Q: How does a small protein hold on to a surface that mixes exposed leucines, prolines and methionines with charged side chains and polar backbone? That is the problem posed by this site on a response regulatory domain-containing protein from Devosiaceae.

The target sequence is: MSTKPRILVVEDQPLLLLDLIDQLAELDFDTMPASNARVAAHMLDGNIDALITDIELGSGPTGLTLARLAAARRPGLPIVVVSGGVTPSHRDLPPGAVFVPKPYRLEELLDALERQAVAHAA

The starting design, a 68-residue minibinder, is: MSPEEARRRLEEALRDWEEELARIERGESPKGRLPIELANGSIAEEPYYDRDDVIEYIAKLREALAAL

This is the structural model for those sequences.
């Protein structure tokens, strides 16, 4: 079994998804990729340590809907929500989740996850 | 990512997912499975995508390739 942190990554644009997967792999993260919220919701029951999701996922449920579901099913799970077109209000985010606007640097996503993980462990 | 790197990466992913679709259409179980605890306490490996999900992603991959 892998000792690497495992991140569920949700993005409907294939190049963005593949690029993020590759960057995370270079930093020794394991990933579970999904291109839509329906598939991602099934993966929430799996062995994941964090969620990164885009708000805009094409047709179907949004990344905000997914983030709220994730927070309900997995209390304490670190969640980062990203978007280039929509800035969610504080009320739209589940408690503790962090919004990172596009364009982002990978370090911004990881810092947001680490801050959440530290807060939950305290 | 350069356009050449993007094309190579998308083509690699497309080949992988086309092979996965062929497996599923032959009746094989999806490779994407995760452990789920059943009501009786045992652990099962359950798929998290189906044939339609794979078809959809292949279409996204092809669209991305065409846009390069």
């Amino acid at each position: 079994m892998s000792t690497k942190p495992r991140i569920l990554v949700v993005e409907d644009q294939p190049l963005l998804l593949l690029d993020l997967i590759d960057q995370l792999a270079e930093l020794d993260f394991d990933t579970m990729p999904a291109s839509n919220a329906r598939v991602a919701a099934h993966m929430l029951d799996g062995n994941i340590d964090a969620l990164i999701t885009d708000i805009e996922l094409g047709s179907g449920p949004t990344g905000l809907t997914l983030a709220r579901l994730a927070a309900a099913r997995r209390p304490g799970l670190p969640i980062v929500v990203v978007s280039g077109g929509v800035t969610p209000s504080h009320r739209d985010l589940p408690p503790g989740a962090v919004f990172v606007p596009k364009p982002y640097r990978l370090e911004e996503l990881l810092d947001a996850l680490e801050r959440q993980a530290v807060a939950h462990a305290a | 990512m350069s356009p050449e790197e993007a094309r190579r990466r998308l083509e690699e992913a497309l080949r992988d997912w086309e092979e996965e679709l062929a497996r599923i259409e032959r009746g094989e179980s999806p490779k994407g499975r995760l452990p789920i605890e059943l009501a009786n306490g045992s652990i099962a490996e359950e798929p998290y995508y189906d044939r339609d999900d794979v078809i959809e992603y292949i279409a996204k991959l092809r669209e991305a390739l065409a846009a390069l």

A: It has to cover the greasy patches while giving partners to any polar groups it takes out of water. All the structures and binding outcomes discussed here are computed predictions, not measurements.

Q: Is binding gained or reduced with R33Q in the binder?

A: Neither; predicted binding is about the same. Arg33, in the binder's first strand, makes no steady contact with the target, and neither does glutamine, so the charge seems to matter little. The starting design remains the running best.

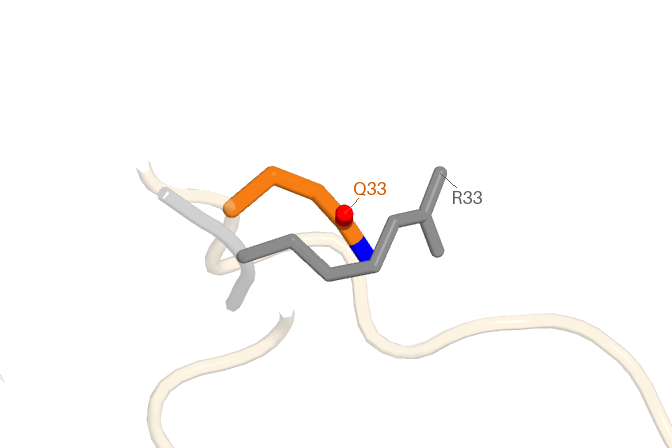
Close-up of R33Q, with the old side chain gray and the new one orange; target residues, blue when shown, are too distant to appear. The close-ups each come from a single predicted structure, whose polar contacts are dashed; only those that persist from model to model count as bonds in the text.

Q: Does Y57D leave the binder's affinity intact?

A: No, predicted affinity drops. Tyr57, in the binder's second helix, rests against the target's Pro14, Leu17 and Ser35. Aspartate makes only a hydrogen bond to Ser35, and binder Ala13 also loses touch with target Leu18. A small charged group probably cannot replace the ring's broad cover.

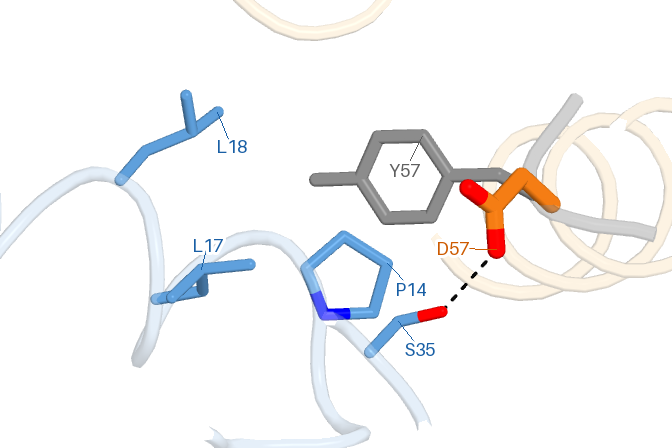
Y57D beside target Pro14, Leu17, Leu18 and Ser35.

Q: If we make K60G, do we lose affinity?

A: Yes, modelled affinity falls steeply. Binder Lys60 lies against target Pro14 and hydrogen-bonds to the backbone of target Ser35. With glycine, no reliable binding arrangement emerges. Removing the side chain presumably costs both interactions, and glycine may loosen the second helix too.

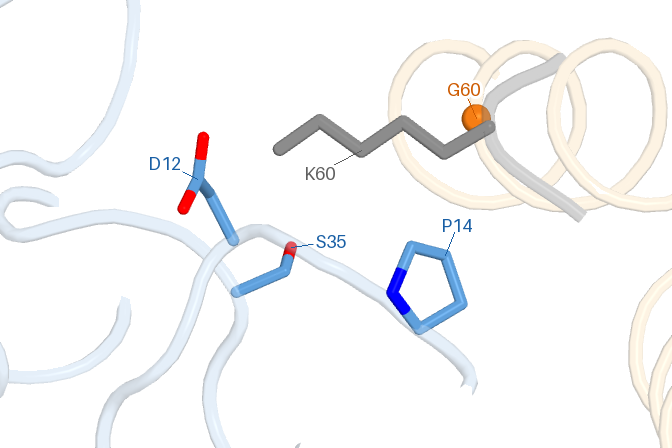
K60G with target Asp12, Pro14 and Ser35.

Q: If we introduce L61P, should we expect the binder to improve?

A: No, expect a large decline. Binder Leu61 also presses on target Pro14, and the proline design cannot be placed with confidence. Proline lacks the backbone NH that a helix uses for hydrogen bonding, so it probably distorts the second helix as well as removing the leucine's contact.

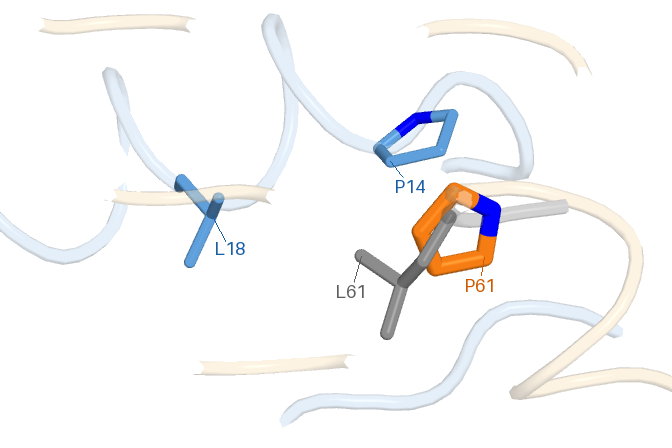
L61P near target Pro14 and Leu18.

Q: Is it correct to say that the D53P design outperforms the running best?

A: No, it is predicted to underperform badly. Binder Asp53 forms a salt bridge with target Arg38 and touches target Val39, whereas proline yields no trustworthy complex. The lost charge pair, strain in the second helix, or both could be responsible.

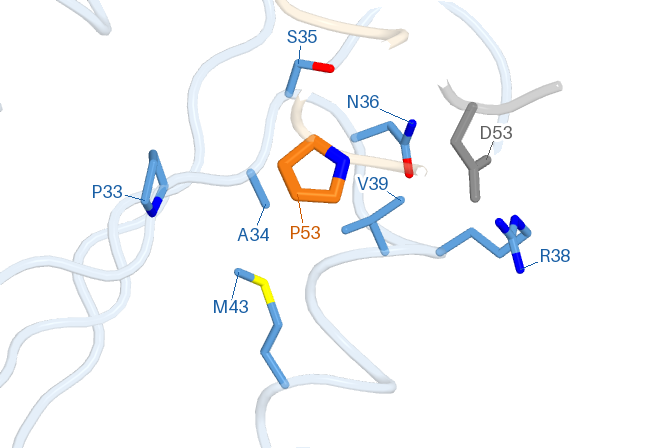
D53P with target residues including Asn36, Arg38 and Val39.

Q: Is binding gained or reduced with D53E?

A: Neither; it is essentially unchanged in the prediction. Glutamate keeps the bridge to target Arg38 and trades the Val39 contact for a hydrogen bond to target Asn36. The binder shifts, gaining contacts with the target's Met32, Asp45 and Asn47 while losing others with Leu17, Leu18 and Met43. Either acid appears to serve, and Asp53 stays.

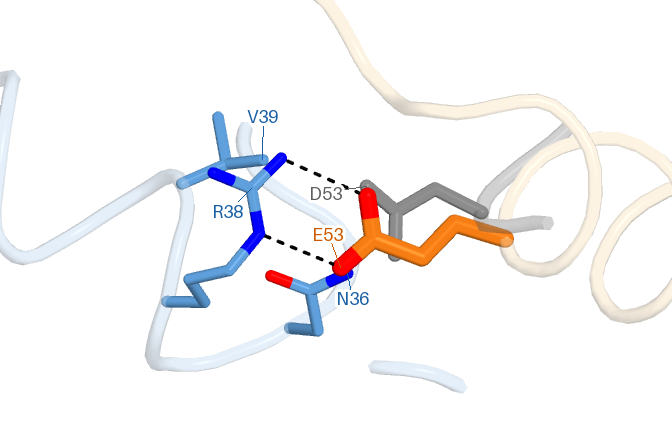
D53E with target Asn36, Arg38 and Val39.

Q: Does E46Q leave affinity intact?

A: Predicted affinity actually increases. Neither glutamate nor glutamine at this position in the binder's second strand touches the target consistently, so the contacts do not explain the gain. The mutation removes a negative charge with little change in shape, which might suit a target rich in acidic residues. E46Q is carried forward as the running best.

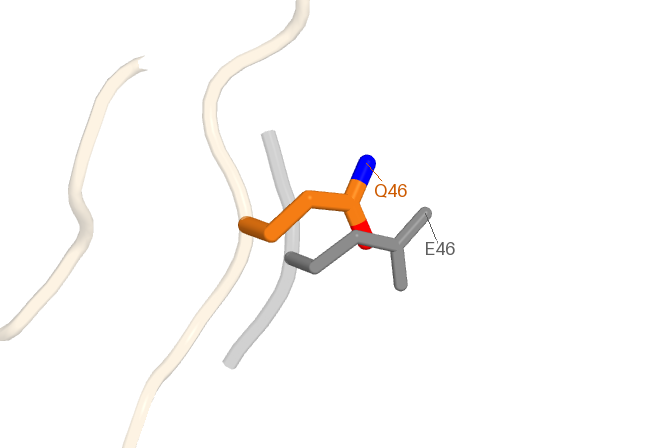
E46Q, with no target residue near enough to draw.

Q: If we add P47A, do we lose affinity?

A: No, we gain a great deal of predicted affinity. Pro47, in the binder's second strand, has no lasting contact with the target. Ala47 nestles against target Met43 and forms a backbone-to-backbone hydrogen bond with target Pro33. The likely reason is that alanine has an NH to offer the Pro33 carbonyl, which proline lacks.

The binder also settles differently. Its Ile36 and Leu38 now reach target Ile21, and the backbone of its Ala39 hydrogen-bonds to target Asp22. In exchange, binder Met1, Ala13 and Leu34 let go of target Asp19, Leu18 and Met32, respectively. E46Q/P47A becomes the running best.

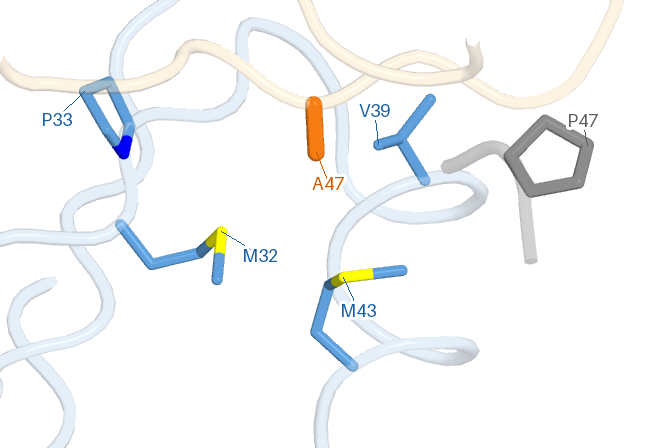
P47A with target Met32, Pro33, Val39 and Met43.

Q: If we now introduce Q46E, should we expect improvement?

A: No, expect a steep decline. In the running best, binder Gln46 lies against target Pro33, and glutamate fails to hold that contact. A charged group is harder to draw out of water than a neutral amide, which may be why. Since Ala47 is still present, its benefit appears to depend on its neighbour.

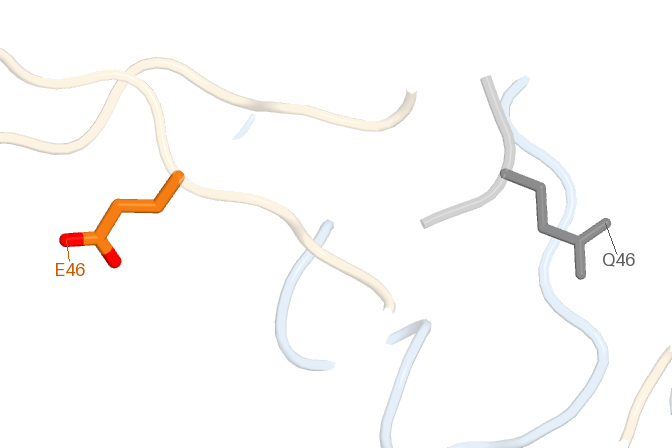
Q46E, with no target residue within drawing range.

Q: Is it correct to say that Q46V outperforms the running best?

A: No, it is predicted to underperform. Valine touches target Pro33 just as glutamine does, so that contact does not account for the loss. Being uncharged is evidently not enough, and glutamine's length or polar tip may matter. The binder keeps Gln46.

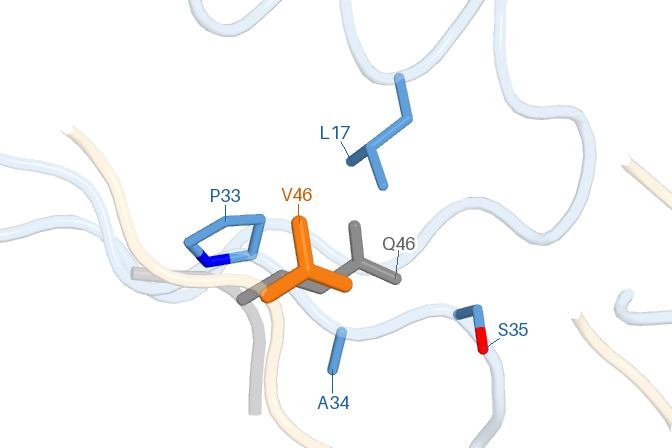
Q46V with target Leu17, Pro33, Ala34 and Ser35.

Q: Is binding gained or reduced with E45S?

A: Reduced, and sharply, in the prediction. Glu45, in the binder's second strand, only grazes target Met32 and Pro33, and serine makes no steady contact. The binder shifts: its Ile36 and Leu38 leave target Ile21, and its Ala39 loses the bond to target Asp22, while contacts form with the target's Leu18, Asp19 and Met43. Glu45 may support the running best's arrangement indirectly, but its own slight contacts do not explain so large an effect.

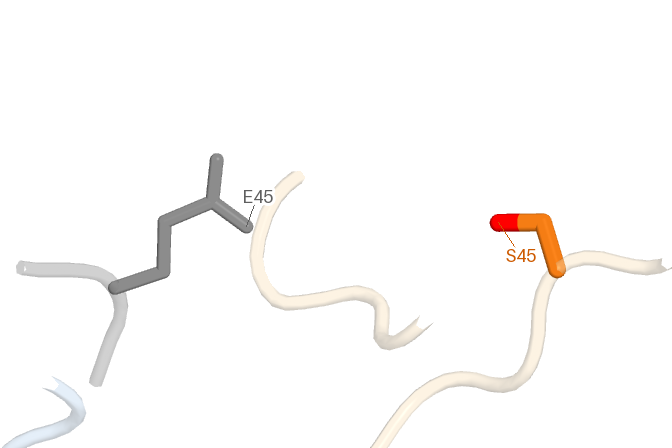
E45S, with no target residue close enough to show.

Q: Does A6R leave affinity intact?

A: Yes, computed affinity holds about level. Ala6, in the binder's first helix, touches target Leu15, and so does arginine. Its hydrocarbon stem probably supplies the contact while the charged end stays in water. With no clear gain, Ala6 is retained.

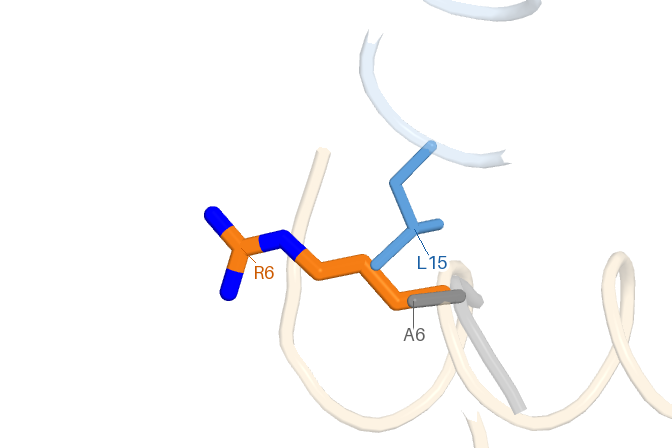
A6R next to target Leu15.

Q: If we make R9V, do we lose affinity?

A: Yes, predicted affinity falls a long way. Arg9, also in the binder's first helix, both leans on target Leu18 and forms a salt bridge with target Asp22. The valine design has no convincing docked position. Valine is short, uncharged and less suited to a helix, and any of these could contribute.

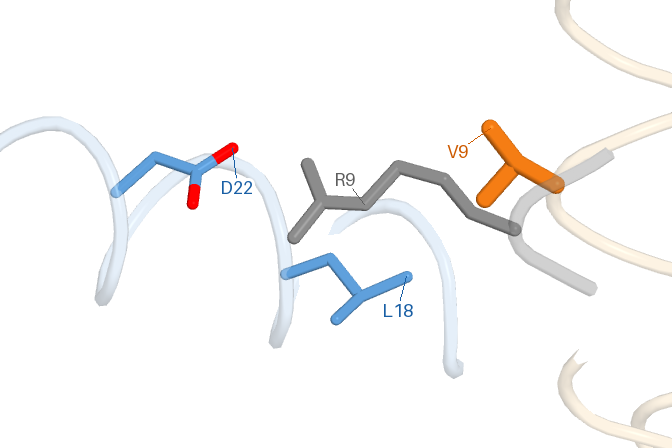
R9V with target Leu18 and Asp22.

Q: If we introduce A64W, should we expect the binder to improve?

A: No, expect a severe decline. Ala64, in the binder's second helix, sits against target Pro14, and with tryptophan the modelled complex becomes uncertain. The surfaces probably meet too closely here to admit a bulky double ring, however hydrophobic it is.

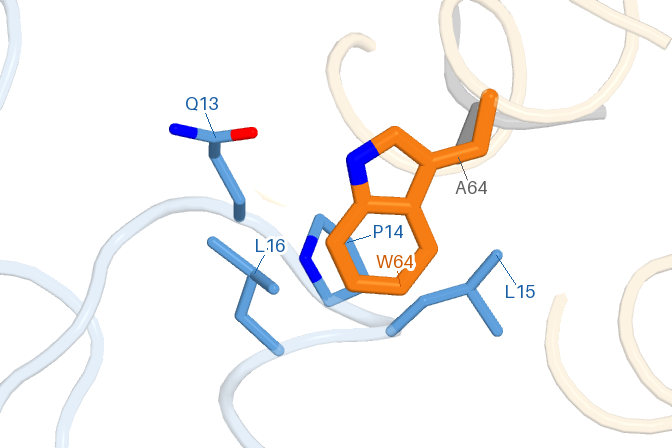
A64W with target Gln13, Pro14, Leu15 and Leu16.

Q: Is it correct to say that K60H outperforms the running best?

A: No, its predicted binding is far poorer. Binder Lys60 now touches target Asp12 and Pro14 and forms a salt bridge with Asp12. Histidine keeps only Pro14, probably because it is shorter and mostly neutral. The binder also moves, losing its grip on target Ile21 and its backbone bond to target Asp22, while picking up contacts with target Asp19 and Met43.

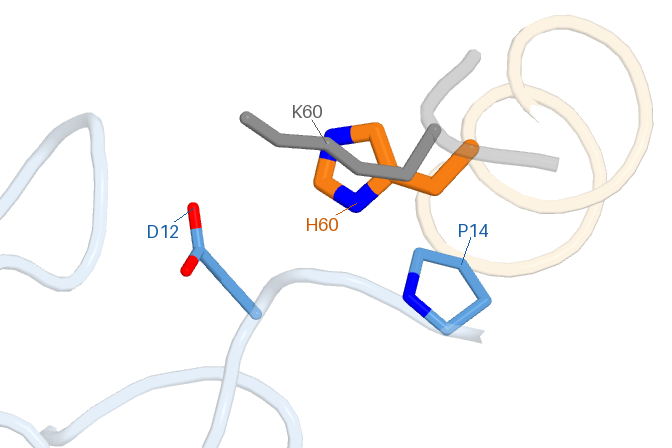
K60H beside target Asp12 and Pro14.

Q: Is binding gained or reduced with L10I?

A: Neither; modelled binding is much the same. Leucine and isoleucine both reach target Leu15 from the binder's first helix, so this hydrophobic contact seems tolerant of a change in branching. Leu10 stays.

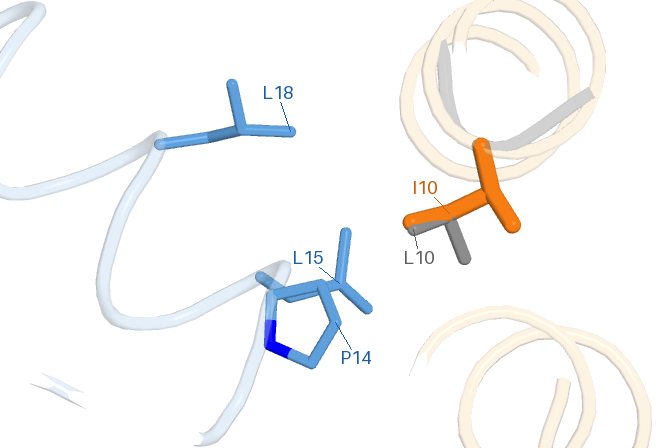
L10I with target Pro14, Leu15 and Leu18.

Q: Does D16I leave affinity intact?

A: Yes, affinity is expected to stay about the same. Asp16, in the binder's first helix, has no regular partner on the target, and isoleucine finds none either. The added hydrophobic surface apparently has nothing to cover, and the mutation is not kept.

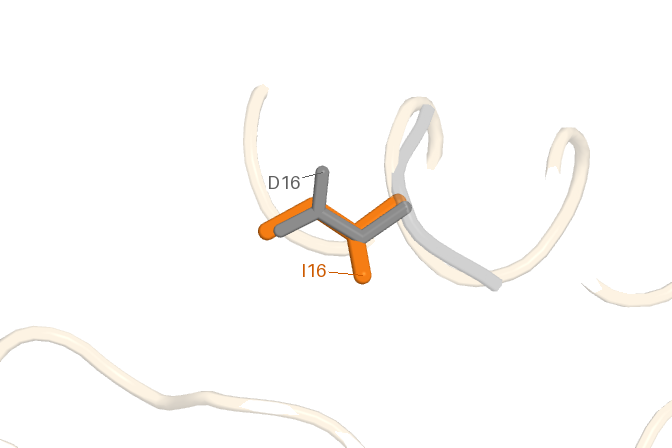
D16I, with no target residue near enough to appear.

Q: Which design comes out best overall?

A: E46Q/P47A, which is predicted to bind far better than the starting design and has a confidently modelled interface.

Its sequence is: MSPEEARRRLEEALRDWEEELARIERGESPKGRLPIELANGSIAEQAYYDRDDVIEYIAKLREALAAL

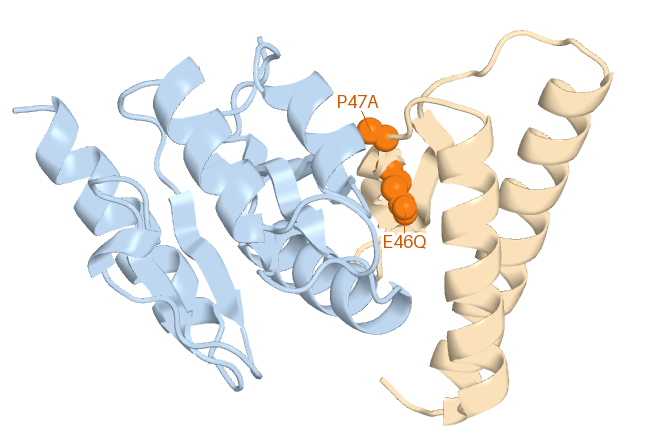
The whole final complex, with the target pale blue, the binder pale orange and the E46Q/P47A side chains as orange spheres.

Q: So what does this target want from a binder?

A: The predictions favor a binder strand that can hydrogen-bond to the backbone of target Pro33. Binder Ala47 supplies the NH and touches target Met43, and it works with Gln46 and Glu45 beside it. In this arrangement, the binder's hydrophobic Ile36 and Leu38 cover target Ile21.

They also favor a close fit around target Pro14, made by the binder's aromatic Tyr57, long Lys60, aliphatic Leu61 and small Ala64. Charge pairs flank these patches: binder Arg9 with target Asp22, binder Lys60 with target Asp12, and binder Asp50 and Asp53 with target Arg38. Binder positions 6 and 10, over target Leu15, seem more forgiving.

The predictions argue against proline at binder positions 47, 53 or 61, glycine or histidine at 60, and valine at 9. They likewise disfavor a small acid at 57, a bulky ring at 64, glutamate or valine at 46, and serine at 45, where even a residue that hardly meets the target appears to influence how the whole binder sits.